Designing a minibinder for a Jeotgalicoccus DUF1027 protein

The target is a DUF1027 domain-containing protein from Jeotgalicoccus, and the sequence used here may be just one domain of it. The binding site spans several strands, a helix and nearby loops, mixing hydrophobic and charged side chains.

Target sequence: MITIDHMNFELVENYRDAFDEKVFIEKYSELLNKYDYIVGDVGYEKLRLAGFYKNSKRKVEPDKRVNAIEEYLNEYCNFGCAYFILRKVSKQELKEQAEKSVPEPTEEVNEEAGS

Starting binder, 65 residues: PMTEEEWEALRRFLRSVFPNERRYARIMRYLRERKQWEKLYILLRRVPEDEFKVLVRIFFRRALQ

Co-folded model of the target and the binder:
Amino acid sequence: MITIDHMNFELVENYRDAFDEKVFIEKYSELLNKYDYIVGDVGYEKLRLAGFYKNSKRKVEPDKRVNAIEEYLNEYCNFGCAYFILRKVSKQELKEQAEKSVPEPTEEVNEEAGS
Amino acid sequence: PMTEEEWEALRRFLRSVFPNERRYARIMRYLRERKQWEKLYILLRRVPEDEFKVLVRIFFRRALQ
């Protein structure tokens, strides 16, 4: 779980270890506060951040919806390019997840338990 | 752990997203040989299906490269 400006994000994809919290915080802009997803890629040698809305969000352009993330990555982050995807998680959603007794993915190290 | 019903639902869903038989077989082997199914299970419970479909397409297109 990553926290910035009182918002909470979960790392739902981290291809080739693209996510570096310090670099992300340095690149973060308040203009990203409105999005539900943040995609970071290194397709042009430095980190770029792009925001996307939930598919259900009304009155937004289709290329700013989650459905457009795949095309975005195809255009700017070819095979082998490192990228990550963050999803904004509300405090209410975090509470509901905890009540279901499902481990939260905020630690992002649970895959090592299988080795 | 996933129940048999949850596993069947995930399998059916993945087949609909990846209709190619060879790709589907690789995905199923990947899930069973590694703990990646737990990650997908957690996401399945947290995101709407239409968004999960997108994340799944991205995950497997890149992770199996």
């Amino acid at each position: 779980m990553i926290t910035i400006d009182h918002m909470n994000f979960e790392l739902v994809e981290n291809y080739r270890d693209a996510f570096d919290e310090k670099v992300f915080i340095e690149k973060y802009s308040e203009l990203l506060n409105k999005y539900d997803y943040i995609v970071g890629d290194v397709g042009y040698e430095k980190l770029r951040l792009a925001g996307f809305y939930k598919n259900s969000k009304r009155k937004v352009e289709p290329d700013k919806r989650v459905n457009a993330i795949e095309e975005y990555l195809n255009e700017y982050c070819n095979f082998g390019c490192a990228y990550f995807i963050l999803r904004k998680v509300s405090k209410q959603e975090l509470k509901e997840q905890a009540e279901k007794s499902v481990p939260e993915p905020t630690e992002e190290v649970n895959e090592e338990a299988g080795s | 752990p996933m129940t048999e019903e949850e596993w069947e639902a995930l399998r059916r869903f993945l087949r609909s997203v990846f209709p190619n038989e060879r790709r589907y077989a690789r995905i199923m082997r990947y899930l069973r040989e590694r703990k990646q199914w737990e990650k997908l299970y957690i996401l399945l419970r947290r995101v709407p299906e239409d968004e999960f479909k997108v994340l799944v397409r991205i995950f497997f297109r890149r992770a199996l490269q």

Structures and outcomes alike are computed rather than measured, with binding judged by scoring the predicted interfaces. Each variant is built on the best design so far, the parent sequence, and compared with it. Mutations are always in the binder, which initially meets the target mostly through its fourth helix.

1. Lys35 to Glu changes a loop residue with no steady target contact, while Phe59 to Ile changes a fourth-helix residue resting on target Glu13. The predicted effect is neutral, and the parent stays. Glu35 makes no lasting contact either, and Ile59 still meets Glu13, suggesting that this contact does not require a ring.

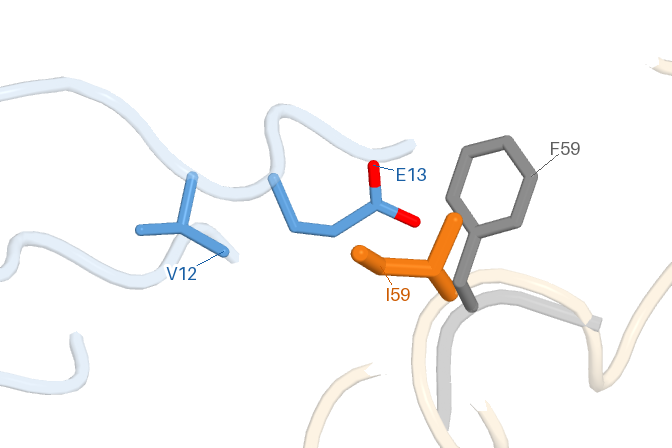
Phe59 to Ile near target Val12 and Glu13, with the old side chain gray, the new one orange and target residues blue. Dashes in these pictures mark polar contacts in a single prediction; a bond that most other predictions lack is treated as absent in the text.

2. Val47 to Ala shortens a residue in the loop before the fourth helix, where it lies against target Arg87. The variant is expected to be a weaker binder and is dropped. It cannot be placed reliably on the target, but alanine is probably too small to maintain the packing.

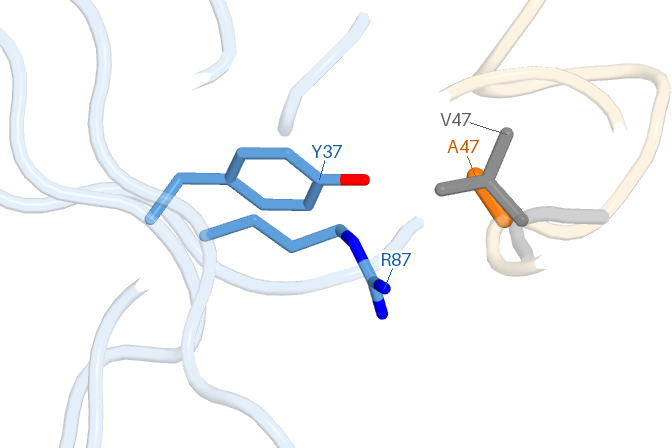
Val47 to Ala beside target Tyr37 and Arg87.

3. Asp50 to Met and Glu51 to Arg replace two acids at the start of the fourth helix. Both hydrogen-bond to target Asn55, and Glu51 also bonds to target Tyr37 and touches Lys54 and Val66. The pair is predicted to diminish binding sharply and is discarded. No dependable complex emerges, though a positive charge near target Lys54 is one plausible problem.

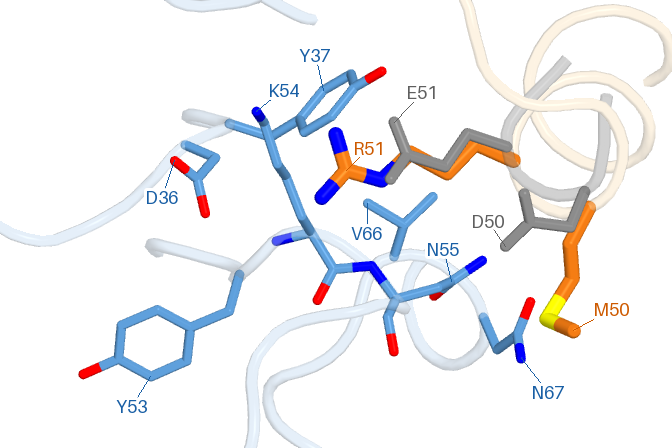
Asp50 to Met and Glu51 to Arg, overlaid on the parent's pose near target Tyr37, Lys54 and Asn55.

4. Arg46 to His alters a third-helix residue that forms a salt bridge with target Glu10, and Glu51 to Phe replaces the partner of target Tyr37 and Asn55. The result is inferior by the score, so neither is kept. The binder shifts, with His46 hydrogen-bonding to Glu10 and Phe51 lying against target Val12, Tyr37, Val66, Ile85 and Arg87. That greasy contact may be a poor trade for the glutamate's hydrogen bonds.

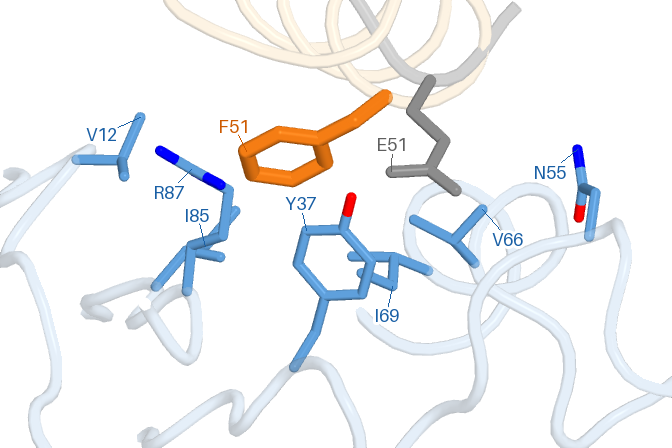
Glu51 to Phe among target Val12, Tyr37, Asn55, Val66, Ile85 and Arg87.

5. Glu51 to Gln removes the charge beside target Lys54, and Val54 to Asn makes a fourth-helix contact with target Val66 and Asn67 polar. The predicted effect is strongly negative, and the parent stands. The binder's placement is uncertain, and losing either the acid or the hydrophobic contact could be responsible.

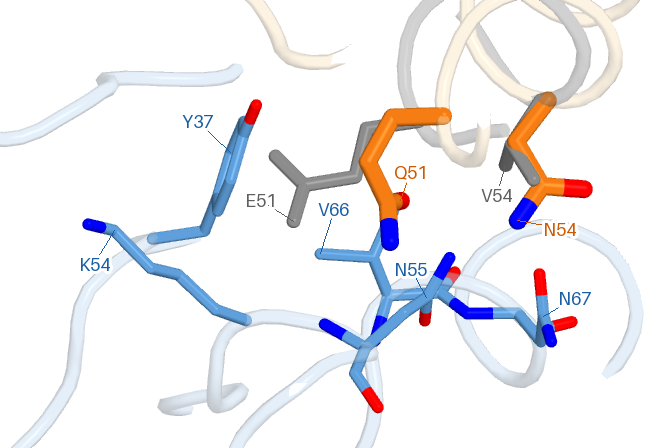
Glu51 to Gln and Val54 to Asn, overlaid on the parent's pose near target Tyr37, Lys54, Val66 and Asn67.

6. Arg61 to Tyr replaces a residue late in the fourth helix that hydrogen-bonds to target Asn74. Predicted binding is essentially unchanged, so arginine stays. Tyr61 only grazes target Glu70, but the binder's Arg62 picks up the bond to Asn74, which may compensate.

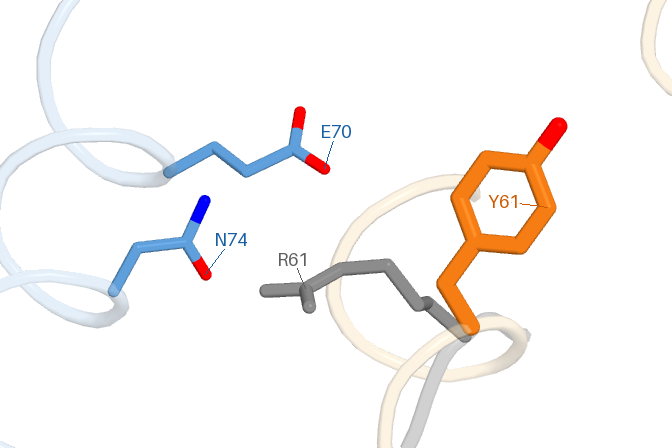
Arg61 to Tyr near target Glu70 and Asn74.

7. Arg46 to Phe swaps out the salt-bridge partner of target Glu10, and Ala63 to Met enlarges a fourth-helix residue with no regular contact. By the score this is a tie, and the parent remains. Phe46 settles against target Glu93, Glu96 and Gln97, while Met63 finds no steady partner. The salt bridge appears replaceable.

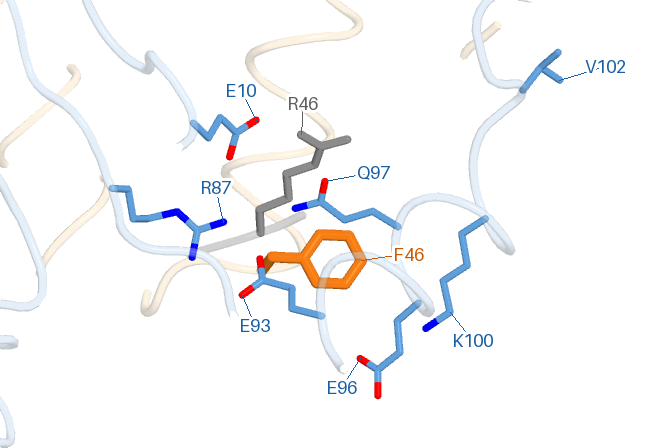
Arg46 to Phe near target Glu10, Glu93, Glu96 and Gln97.

8. Glu51 to Trp puts a large ring where the acid bonds to target Tyr37 and Asn55, and Arg61 to Gln changes the partner of target Asn74. This variant is expected to be a much weaker binder and is set aside. Its pose is unreliable. Since position 61 tolerated tyrosine, the bulky, uncharged Trp51 is the likelier cause.

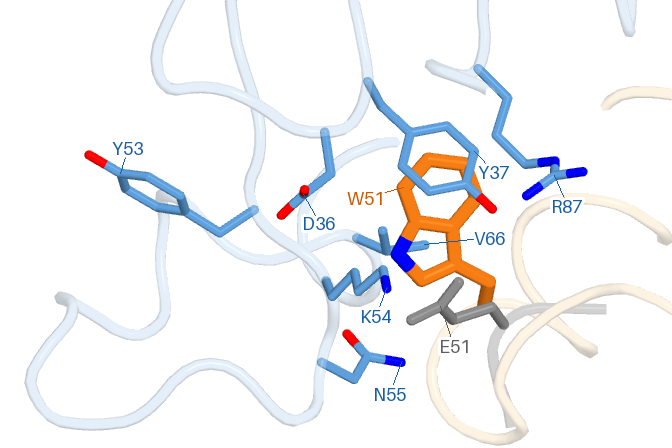
Glu51 to Trp, overlaid on the parent's pose near target Tyr37, Lys54, Asn55 and Val66.

9. Val47 to Ile adds a carbon to the residue on target Arg87, while Glu51 to Asp shortens the acid facing target Tyr37 and Asn55. Together they are predicted to boost binding greatly, and the variant becomes the parent sequence. In a shifted pose, Ile47 reaches target Val12 as well as Arg87. Asp51 keeps the bonds to Tyr37 and the Asn55 backbone and adds another to Asn55. Fuller packing and a better-fitting acid may both contribute, but their shares cannot be separated.

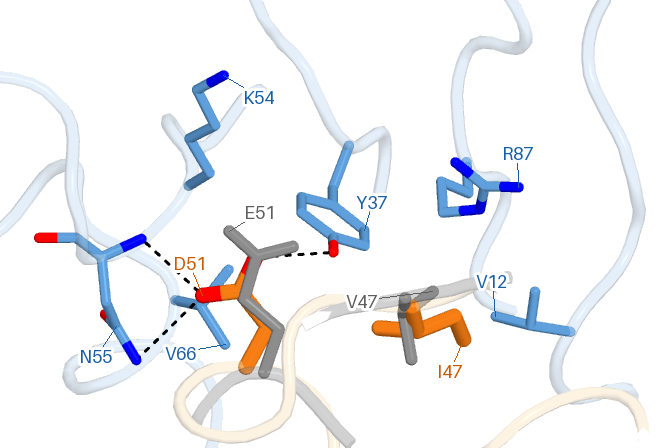
Val47 to Ile and Glu51 to Asp with target Val12, Tyr37, Asn55 and Arg87.

10. Leu43 to Arg changes a third-helix residue that brushes target Glu10 and Val12. Arg62 to Glu reverses the charge of a fourth-helix residue that lies on target Tyr15 and Tyr83 and bonds to the backbone of Leu73 and Cys77. The predicted effect is negative, and both are dropped. The pose moves and Arg43 bonds to the Val12 backbone, while Glu62 keeps the tyrosine packing but loses its hydrogen bonds. Glutamate cannot donate to backbone carbonyls as arginine can, which may explain the decline.

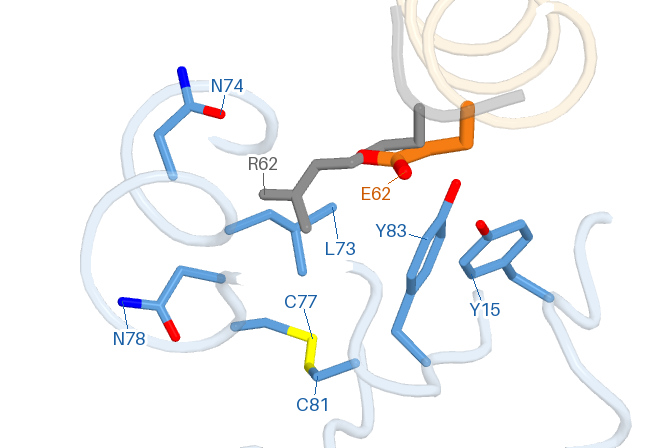
Arg62 to Glu near target Tyr15, Leu73, Cys77 and Tyr83.

11. Arg46 to Tyr replaces a residue touching target Glu10 and Gln97, and Ile47 to Trp enlarges the one on target Val12 and Arg87. The variant is far inferior by the score and goes no further. Tyr46 has no steady contact, and although Trp47 keeps both partners, the binder shifts and its Leu55 and Arg62 lose contacts. Tryptophan may simply be too big here.

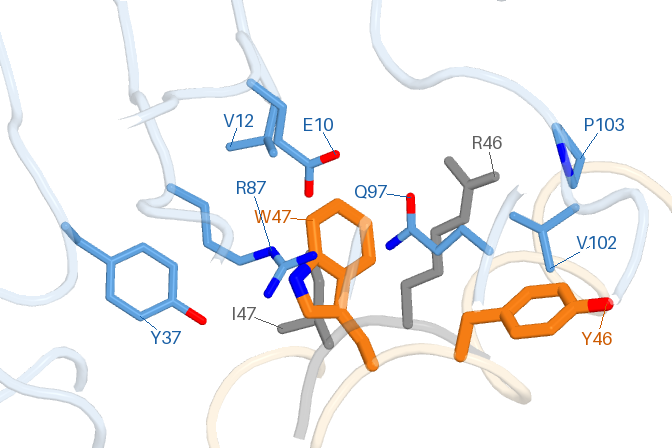
Arg46 to Tyr and Ile47 to Trp near target Glu10, Val12, Arg87 and Gln97.

12. Arg46 to Phe again changes the partner of target Glu10, now alongside Leu55 to Glu, a fourth-helix position resting on target Val66 and Ile85. A far weaker binder is expected, so the parent is retained. The model finds no convincing arrangement. Phe46 was tolerated earlier, which points toward the cost of pressing a charge onto a hydrophobic patch.

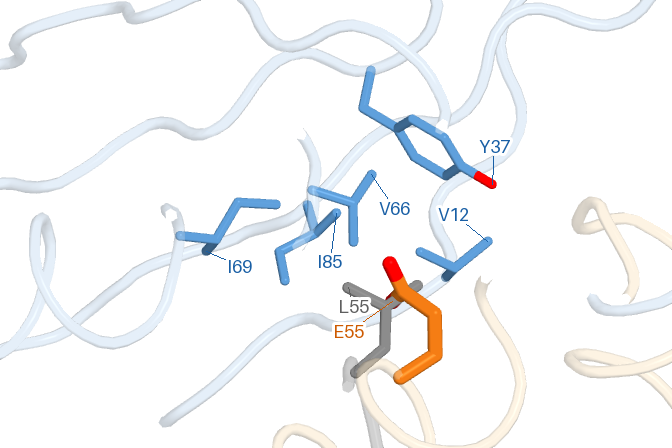
Leu55 to Glu, overlaid on the parent's pose near target Tyr37, Val66, Ile69 and Ile85.

13. Asp50 to Asn neutralizes a residue whose backbone bonds to target Asn55, and Ala63 to Ser alters a faint contact with target Tyr15. These mutations are predicted to diminish binding and are not kept. Asn50 preserves the backbone bond, while Ser63 loses touch with the target. Such small contact changes do not clearly explain the result.

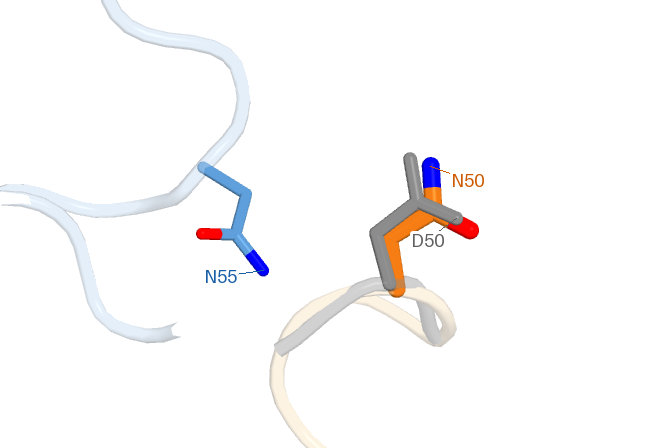
Asp50 to Asn beside target Asn55.

14. Asp51 to Ser, on its own, trims the residue that bonds to target Tyr37 and Asn55 and touches Lys54 and Val66. The predicted effect is heavily negative, so aspartate stays. Ser51 retains only the Val66 contact, apparently lacking the reach and charge to hold this polar network together.

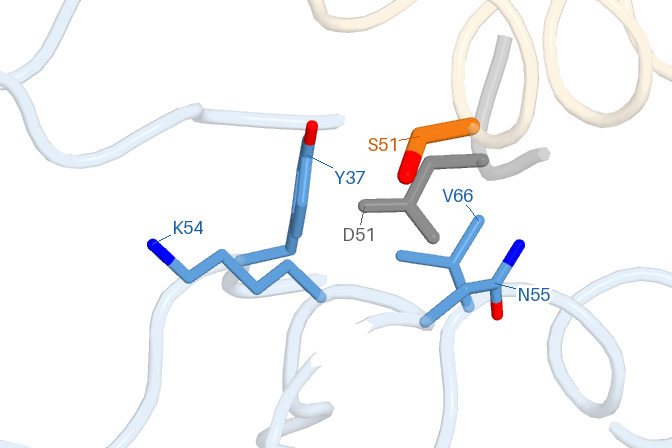
Asp51 to Ser with target Tyr37, Lys54, Asn55 and Val66.

15. Pro1 to Ser changes the binder's first residue, which has no stable contact with the target. The variant is superior by the score and becomes the parent sequence. Ser1 makes no steady contact either, and the pose shifts, separating the binder's Leu55 from target Ile85 and its Gln65 from target Phe79. The contacts do not account for the gain.

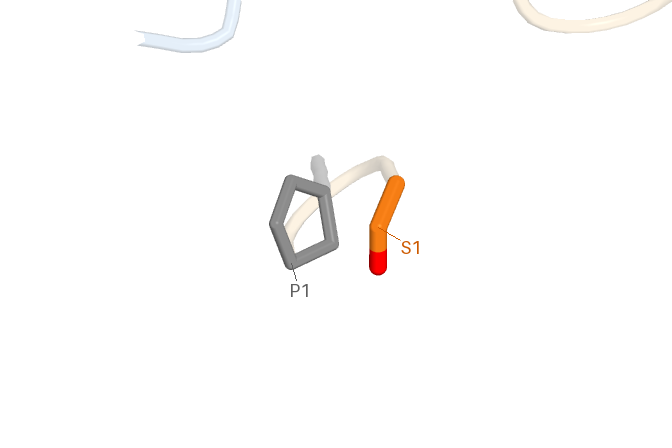
Pro1 to Ser, with no target residue close enough to be drawn.

16. Glu38 to Val changes a third-helix residue with no consistent partner, and Arg46 to Asn shortens one that reaches target Glu10, Gln97 and Pro105. This design is expected to be a stronger binder, and both mutations carry forward. The pose adjusts, Asn46 keeps only Gln97, and Val38 meets Pro103 and Pro105 in the target's tail. The binder's Met2 and Tyr41 also gather on Pro103, while Ser1 forms a backbone hydrogen bond with target Glu104. A more hydrophobic surface may give the tail somewhere to rest, though neither mutation was tested alone.

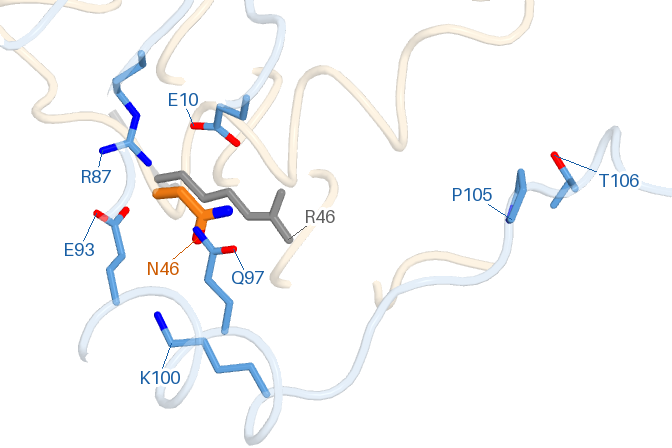
Arg46 to Asn near target Glu10, Gln97 and Pro105.

17. Ile58 to Met changes a fourth-helix contact with target Ile69 and Glu70, and Phe59 to Leu changes its neighbor on target Glu13 and Tyr15. The pair is predicted to diminish binding severely, leaving the parent in place. No trustworthy pose results. Position 59 accepted isoleucine earlier, so the loss of Ile58's branched shape is a suspect, but Phe59 has since gained the Tyr15 contact and could matter too.

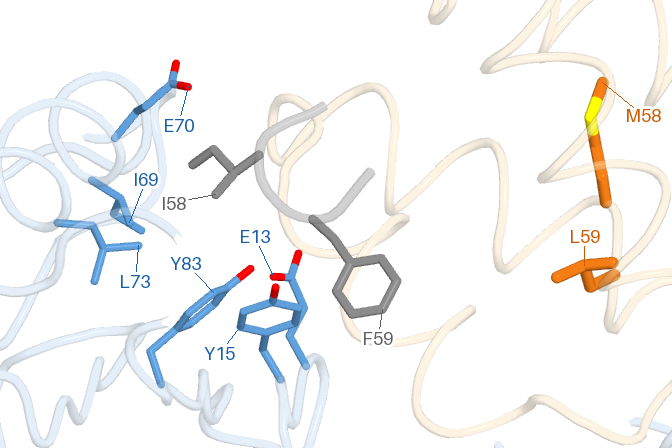
Ile58 to Met and Phe59 to Leu, overlaid on the parent's pose near target Glu13, Tyr15, Ile69 and Glu70.

The best design overall is variant 16, which carries Pro1 to Ser, Glu38 to Val, Arg46 to Asn, Val47 to Ile and Glu51 to Asp. Its interface is modelled with confidence, and it is expected to be a much stronger binder than the starting design.

Final binder: SMTEEEWEALRRFLRSVFPNERRYARIMRYLRERKQWVKLYILLRNIPEDDFKVLVRIFFRRALQ

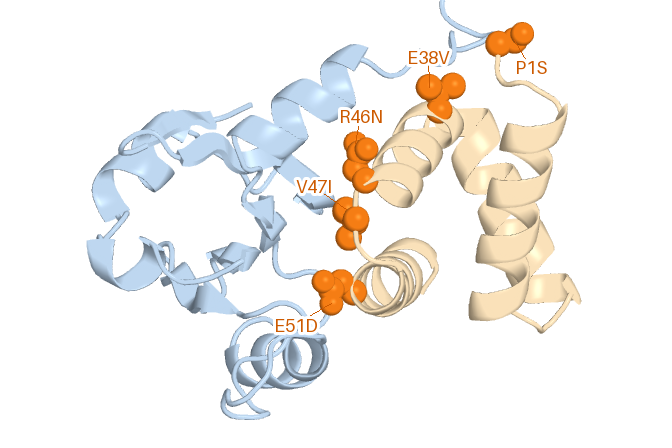
The final complex, with the target pale blue, the binder pale orange and side chains that differ from the start shown as orange spheres.

For this target, the predictions favor a short acid at binder position 51, hydrogen-bonded to target Tyr37 and Asn55, and a medium-sized, branched hydrophobic residue at 47, against target Val12 and Arg87. They also favor keeping the fourth helix's hydrophobic face of Val54, Leu55, Ile58 and Phe59, with Arg62 donating hydrogen bonds around target Cys77. Valine at 38 appears to suit the prolines of the target's tail, while positions 46 and 61 are more forgiving.

The predictions argue against uncharged or positive residues at 51, very small or very bulky ones at 47, polar ones at 54 or 55, and an acid at 62. Most of these lessons come from paired mutations, so the firmest are the two that rest on single changes: keep the acid at 51 and enough hydrophobic bulk at 47.